Nanobody variants against a Thermoproteaceae nucleotidyl transferase domain protein

The target is the polymerase nucleotidyl transferase domain-containing protein from Thermoproteaceae.

Target sequence: MYFRKTLLKMHSEIETWIKRLCEQGYTVVLFGSRARGEARIDSDWDVVVIGEEAPEPPPNDLAQVHYATPNEAEALVRDFNTIFIDAFYEGKLLCGNADLYSRLKKLAEATTRGLVKTKDGWMPASLPGK

Starting nanobody, numbered sequentially rather than by an antibody scheme: EVQLVESGGGVVQPGGSLRLSCAASGFTISPYYMYWYRQAAGIERELIASITSRGRASYVDSVKGRFTISRDNSENTMYLQMNSLRAEDTGLYYCAAILFTISTPKGLEEYWGQGTLVTVSS

All structures and binding effects described here are predicted by computation, and none has been measured.

Candidate 1. Y33F removes the hydroxyl from binder Tyr33, a CDR1 residue resting against target Cys22. The replacement likely favors complex formation by a wide margin. Phe33 keeps that contact and adds target Leu94 and Cys95, a nonpolar patch that probably suits a plain ring. Elsewhere, binder Val60 reaches target Asp99, and binder Ile102 shifts from target Leu8 to Ser12. This candidate becomes the reference, the best design so far and the basis for further replacements.

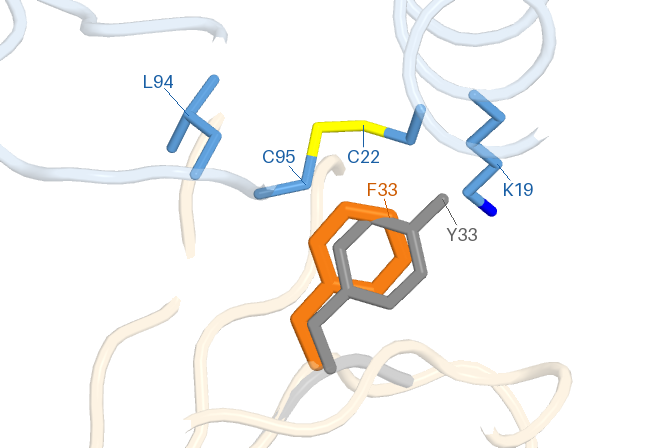
Y33F beside target Cys22, Leu94 and Cys95, with the old side chain gray, the new one orange and target residues blue. Throughout, dashed lines are the polar contacts of just the one model drawn; the text follows the consensus of the predictions, so the two can differ.

Candidate 2. Y35L changes binder Tyr35 in CDR1, which hydrogen-bonds to the backbone of target strand residues Leu93 and Leu94. Once it is introduced, the nanobody is predicted to become a much weaker binder than the reference. No reliable bound arrangement emerges. Leucine presumably lacks both the reach and the polar tip to engage the strand.

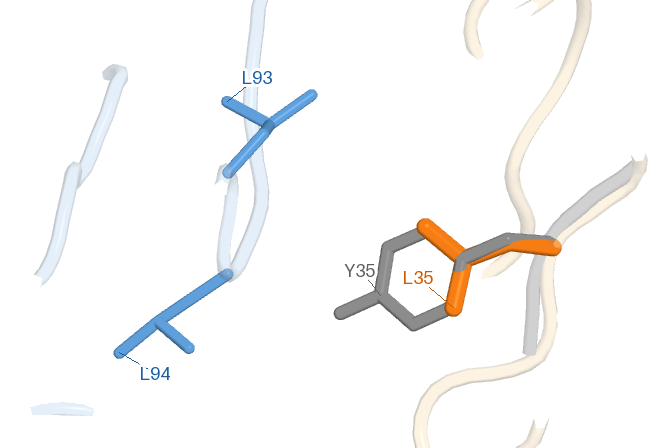
Y35L laid onto the reference pose, near target Leu93 and Leu94.

Candidate 3. Y35F keeps the ring of binder Tyr35 but drops the hydroxyl that bonds to the target backbone. If it is applied, binding is expected to go down. Phe35 lies against target Leu93 and Leu94 without hydrogen bonds, and binder Ile102 leaves target Ser12. The hydroxyl itself appears to matter here.

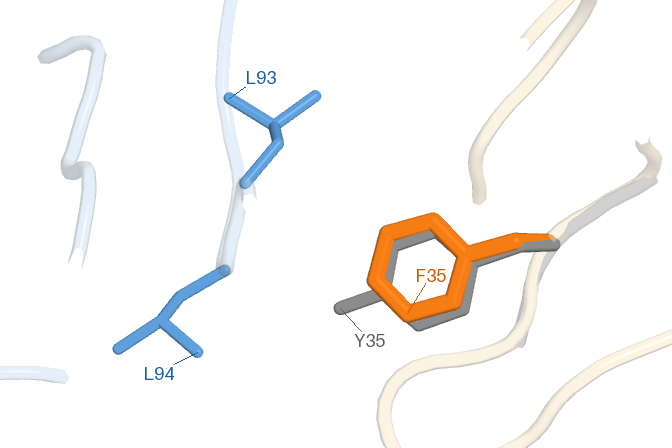
Y35F with target Leu93 and Leu94.

Candidate 4. S58D puts a charge at binder Ser58 in CDR2, which hydrogen-bonds to the backbone of target Gly96 and Ala98. If you make this replacement, modelled binding drops sharply. Asp58 keeps the Ala98 bond but only presses against target Gly96 and Asn97. Binder Arg56 loses its bond to the target Glu23 backbone, and binder Ile102 leaves target Ser12. A carboxylate cannot donate a hydrogen bond as serine does, which may explain the loss.

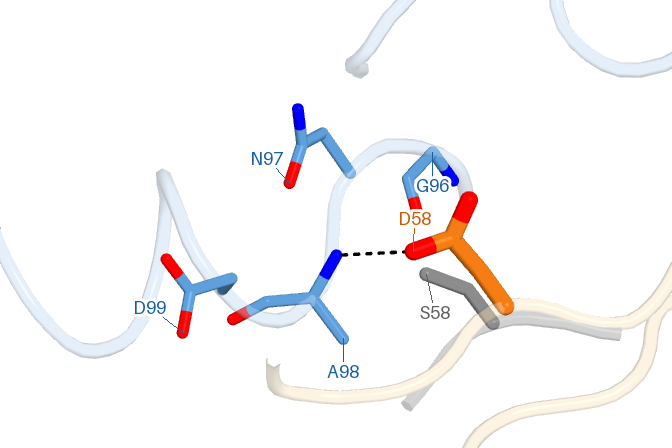
S58D with target Gly96, Asn97, Ala98 and Asp99.

Candidate 5. F100N alters binder Phe100 in CDR3, which sits among target Glu15, Ile18, Trp45 and Leu94. Following the replacement, the complex shows severely impaired predicted binding. The nanobody cannot be placed with confidence. A small polar amide probably cannot fill this largely hydrophobic space between helix and strands.

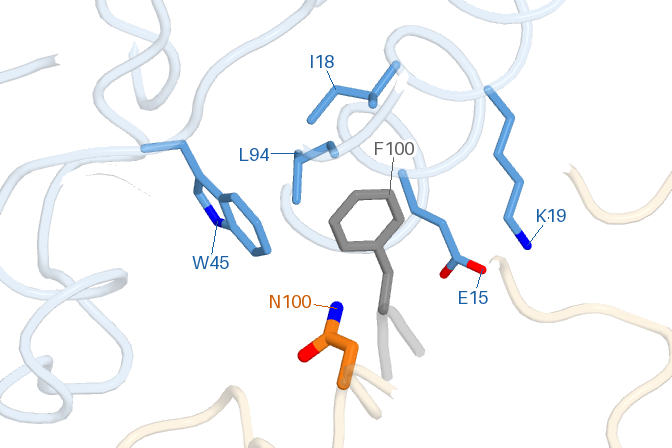
F100N superimposed on the reference pose, among target Glu15, Ile18, Trp45 and Leu94.

Candidate 6. V replaces the ring in F33V, at the binder position that contacts target Cys22, Leu94 and Cys95. This likely disfavors complex formation strongly, and the bound geometry is uncertain. Valine is nonpolar but short, suggesting that the patch needs the reach of a ring as well as hydrophobicity.

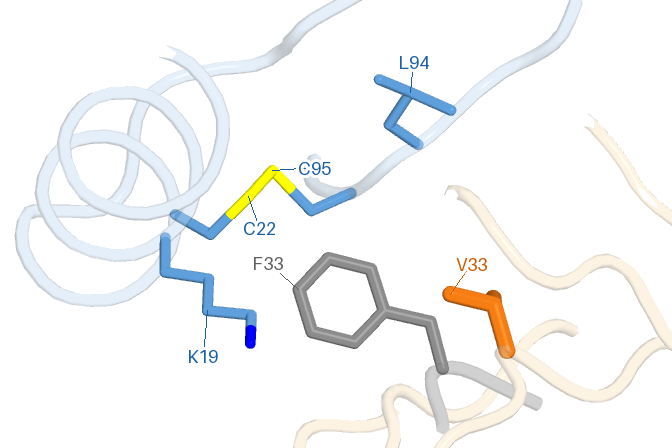
F33V with target Cys22, Leu94 and Cys95.

Candidate 7. Y35H substitutes an imidazole for the phenol of binder Tyr35, the backbone partner of target Leu93 and Leu94. Once it is introduced, the nanobody becomes a weaker binder in the prediction. His35 touches and bonds to Leu93 but misses Leu94. Binder Leu47 and Leu108 also lose target Leu93 and Trp45, respectively. Histidine seems too short to reproduce tyrosine's bonding.

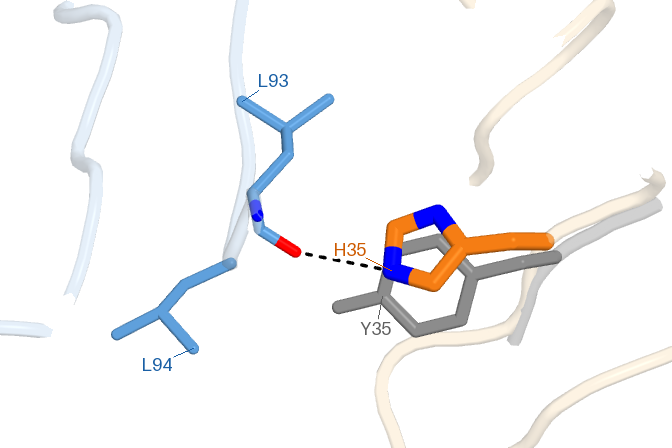
Y35H with target Leu93 and Leu94.

Candidate 8. S50T adds a methyl group to binder Ser50 in CDR2, which only grazes target Leu93 and Gly96. If it is applied, computed binding goes down. Thr50 brushes target Gly96 and Ala98, while binder Leu47 loses target Leu93. The branch may disturb neighboring packing, though these faint contacts explain little.

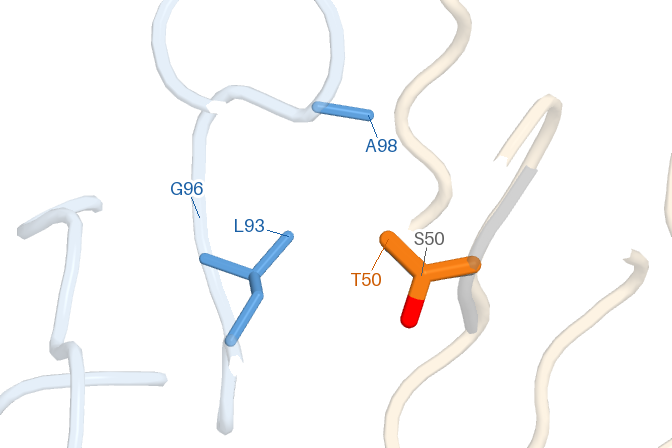
S50T with target Leu93, Gly96 and Ala98.

Candidate 9. T52K places a long, positive side chain at binder Thr52 in CDR2, which lightly contacts target Glu23 and Cys95. If you make this replacement, predicted binding falls steeply. There is no dependable structure to interpret, but lysine may simply lack room.

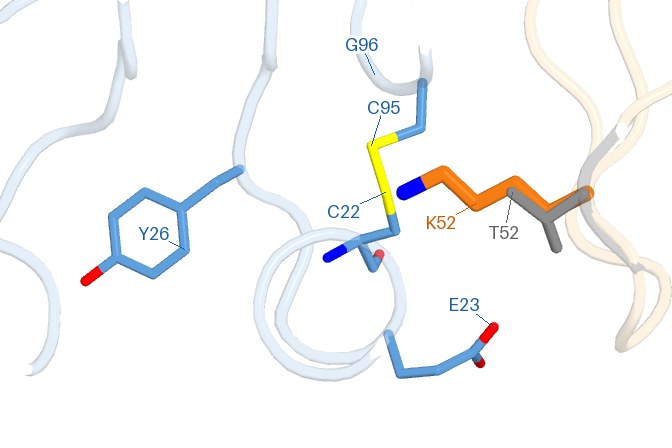
T52K laid onto the reference pose, near target Cys22, Glu23, Tyr26 and Cys95.

Candidate 10. L108I moves the branch point of binder Leu108 in CDR3, which lies against target Leu30 and Trp45. Following it, the modelled complex shows improved binding. Ile108 keeps the same partners, binder Ile98 gains target Lys92, and binder Ile102 leaves target Ser12. The new shape may seat CDR3 better against the strands. This candidate becomes the reference.

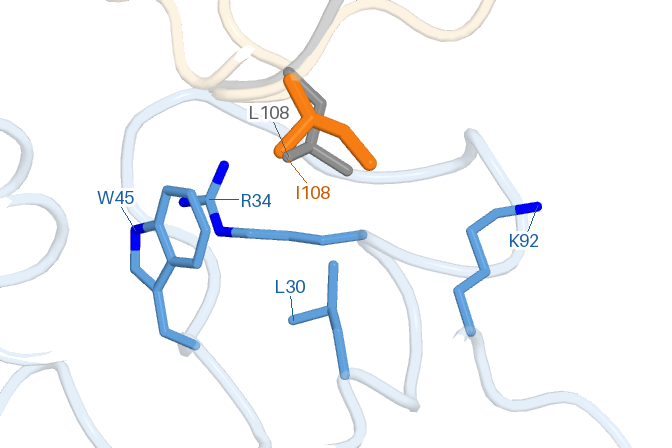
L108I with target Leu30, Trp45 and Lys92.

Candidate 11. P105Q changes binder Pro105 in CDR3, which touches target loop residues Arg40 and Ile41 and bonds through its backbone to target Arg34. The replacement likely disfavors complex formation considerably. Gln105 retains Arg34 and Ile41 but loses Arg40, while binder Ile102 meets target His11 and Ser12. Proline's rigid ring probably both shapes the loop and supplies packing.

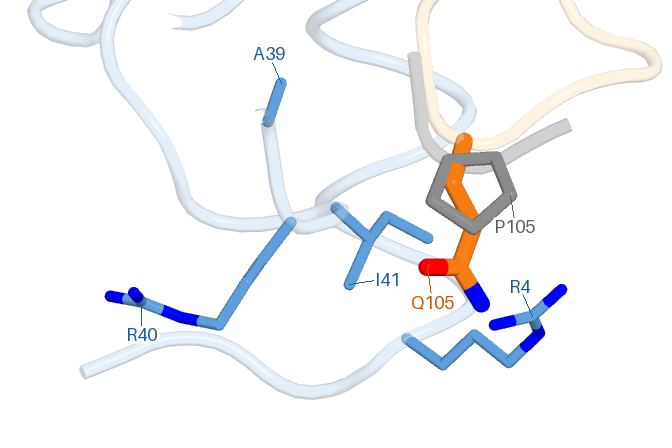
P105Q with target Ala39, Arg40 and Ile41.

Candidate 12. F100H swaps the ring of binder Phe100, which contacts target Glu15, Ile18, Trp45 and Leu94. Once it is introduced, the nanobody is expected to bind far more weakly. No trustworthy placement results. Aromatic character alone appears insufficient when the ring is smaller and polar.

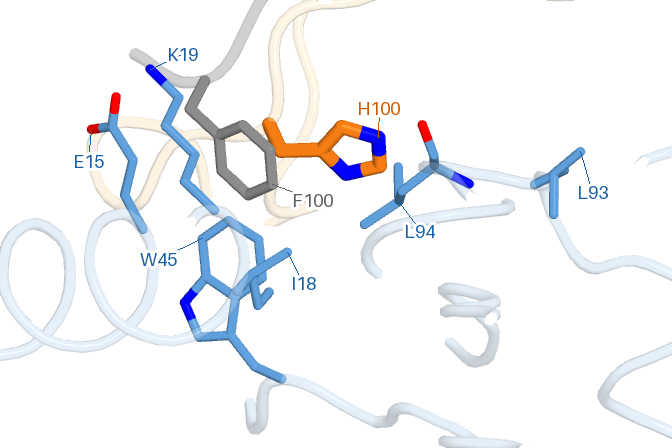
F100H superimposed on the reference pose, among target Glu15, Ile18, Trp45 and Leu94.

Candidate 13. I102T puts a smaller, more polar residue at binder Ile102 in CDR3, which now skims target Leu8, His11 and Ser12. If it is applied, binding is predicted to go up. Thr102 settles against Leu8, and binder Arg54 forms a salt bridge with target Glu23. Threonine may better suit this partly polar helix face. The replacement joins the reference.

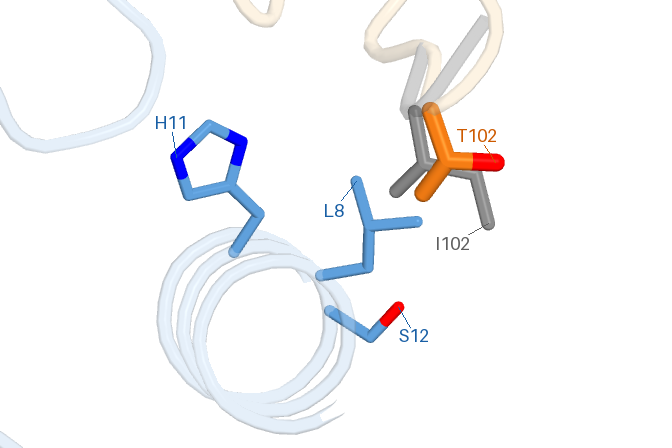
I102T with target Leu8, His11 and Ser12.

Candidate 14. S53D adds a negative charge at binder Ser53 in CDR2, which has no lasting target contact. If you make this replacement, computed binding rises. Asp53 forms a salt bridge with target Lys19, although it also approaches the like-charged target Glu23. That glutamate loses its bridge to binder Arg54 and gains packing from binder Arg56. The new ion pair plausibly outweighs the costs, and this candidate becomes the reference.

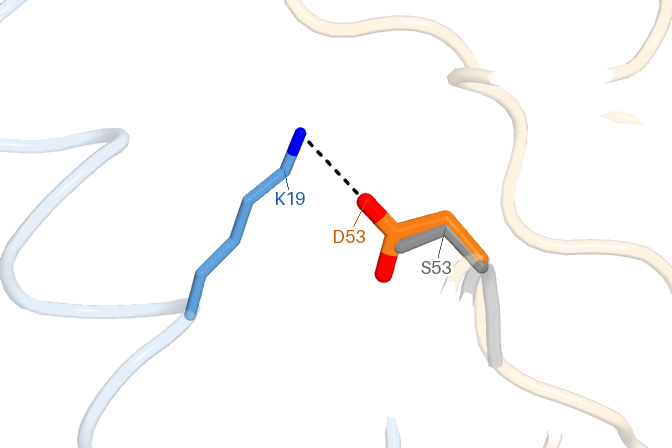
S53D with target Lys19.

Candidate 15. G107D gives an acidic side chain to binder Gly107 in CDR3, which makes faint contact with target His11, Arg34 and Trp45. Following it, the complex shows impaired predicted binding. Asp107 merely brushes Arg34, without a salt bridge. Binder Phe33 gains target Cys95, but binder Ile98 loses target Leu94. A side chain here may distort the loop.

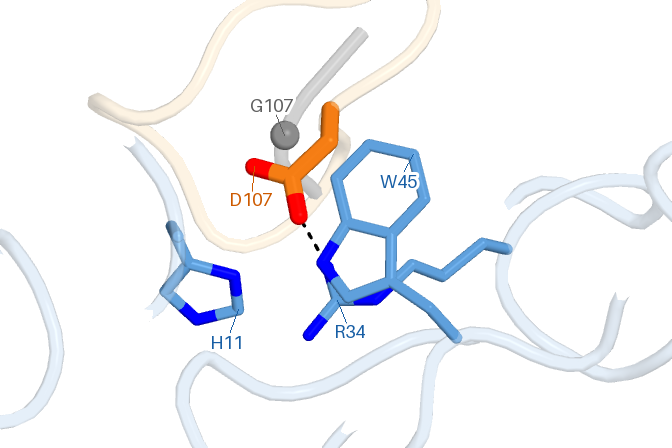
G107D with target His11, Arg34 and Trp45.

Candidate 16. G107Q places a neutral amide at the same binder glycine, near target His11, Arg34 and Trp45. It likely disfavors complex formation. Gln107 only grazes Arg34, and binder Ile98 again loses target Leu94. The shared result suggests that glycine's small size or backbone freedom matters more than charge.

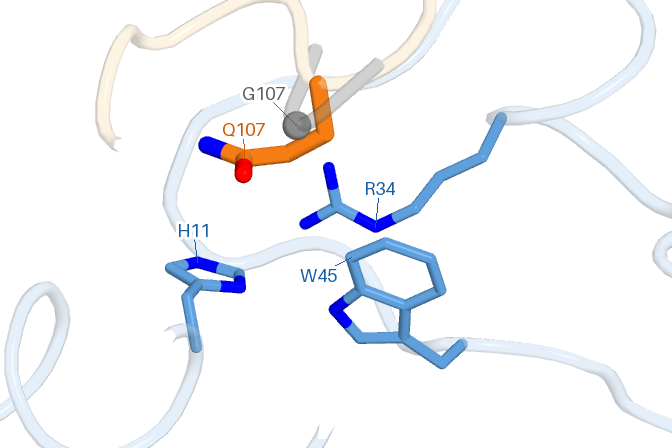
G107Q with target His11, Arg34 and Trp45.

Candidate 17. F100N is applied to the current reference, where binder Phe100 touches target Lys19 as well as Glu15, Ile18, Trp45 and Leu94. Once it is introduced, the nanobody is predicted to become a much weaker binder, again without a reliable bound structure. The intervening replacements apparently cannot compensate for losing the ring.

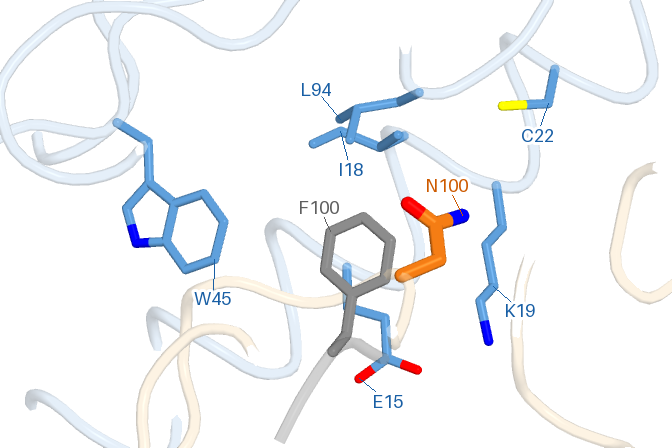
F100N laid onto the reference pose, among target Glu15, Ile18, Lys19, Trp45 and Leu94.

The best design overall carries Y33F, S53D, I102T and L108I. It is predicted to bind far better than the start, and its interface is modelled with confidence.

Final sequence: EVQLVESGGGVVQPGGSLRLSCAASGFTISPYFMYWYRQAAGIERELIASITDRGRASYVDSVKGRFTISRDNSENTMYLQMNSLRAEDTGLYYCAAILFTTSTPKGIEEYWGQGTLVTVSS

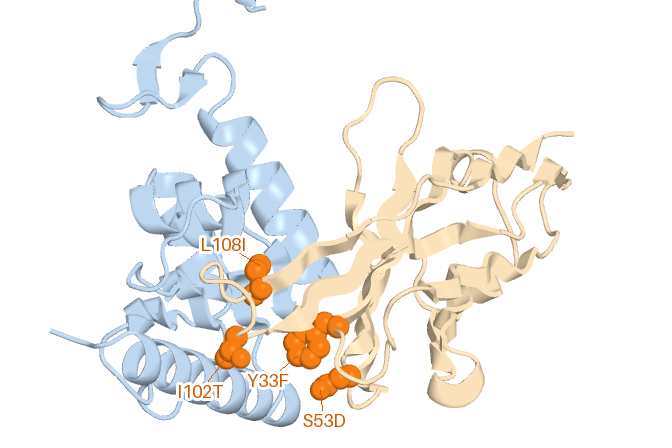
The whole final complex, with the target pale blue, the binder pale orange and side chains that differ from the start as orange spheres.

Against this target, the predictions favor large nonpolar rings around target Leu94, with binder Phe33 facing Cys22 and binder Phe100 facing Ile18 and Trp45. They also favor hydroxyls that reach the target backbone: binder Tyr35 for Leu93 and Leu94, and binder Ser58 for Gly96 and Ala98. Around this core, they prefer binder Ile108 against target Leu30 and Trp45, binder Thr102 by target Leu8, and binder Asp53 paired with target Lys19.

The predictions argue against shrinking either phenylalanine or making it polar, removing the hydroxyl at binder position 35, and placing an acid at 58. They favor keeping binder Pro105 and Gly107, and leaving Ser50 and Thr52 small, since even positions with little target contact can respond poorly to a larger side chain.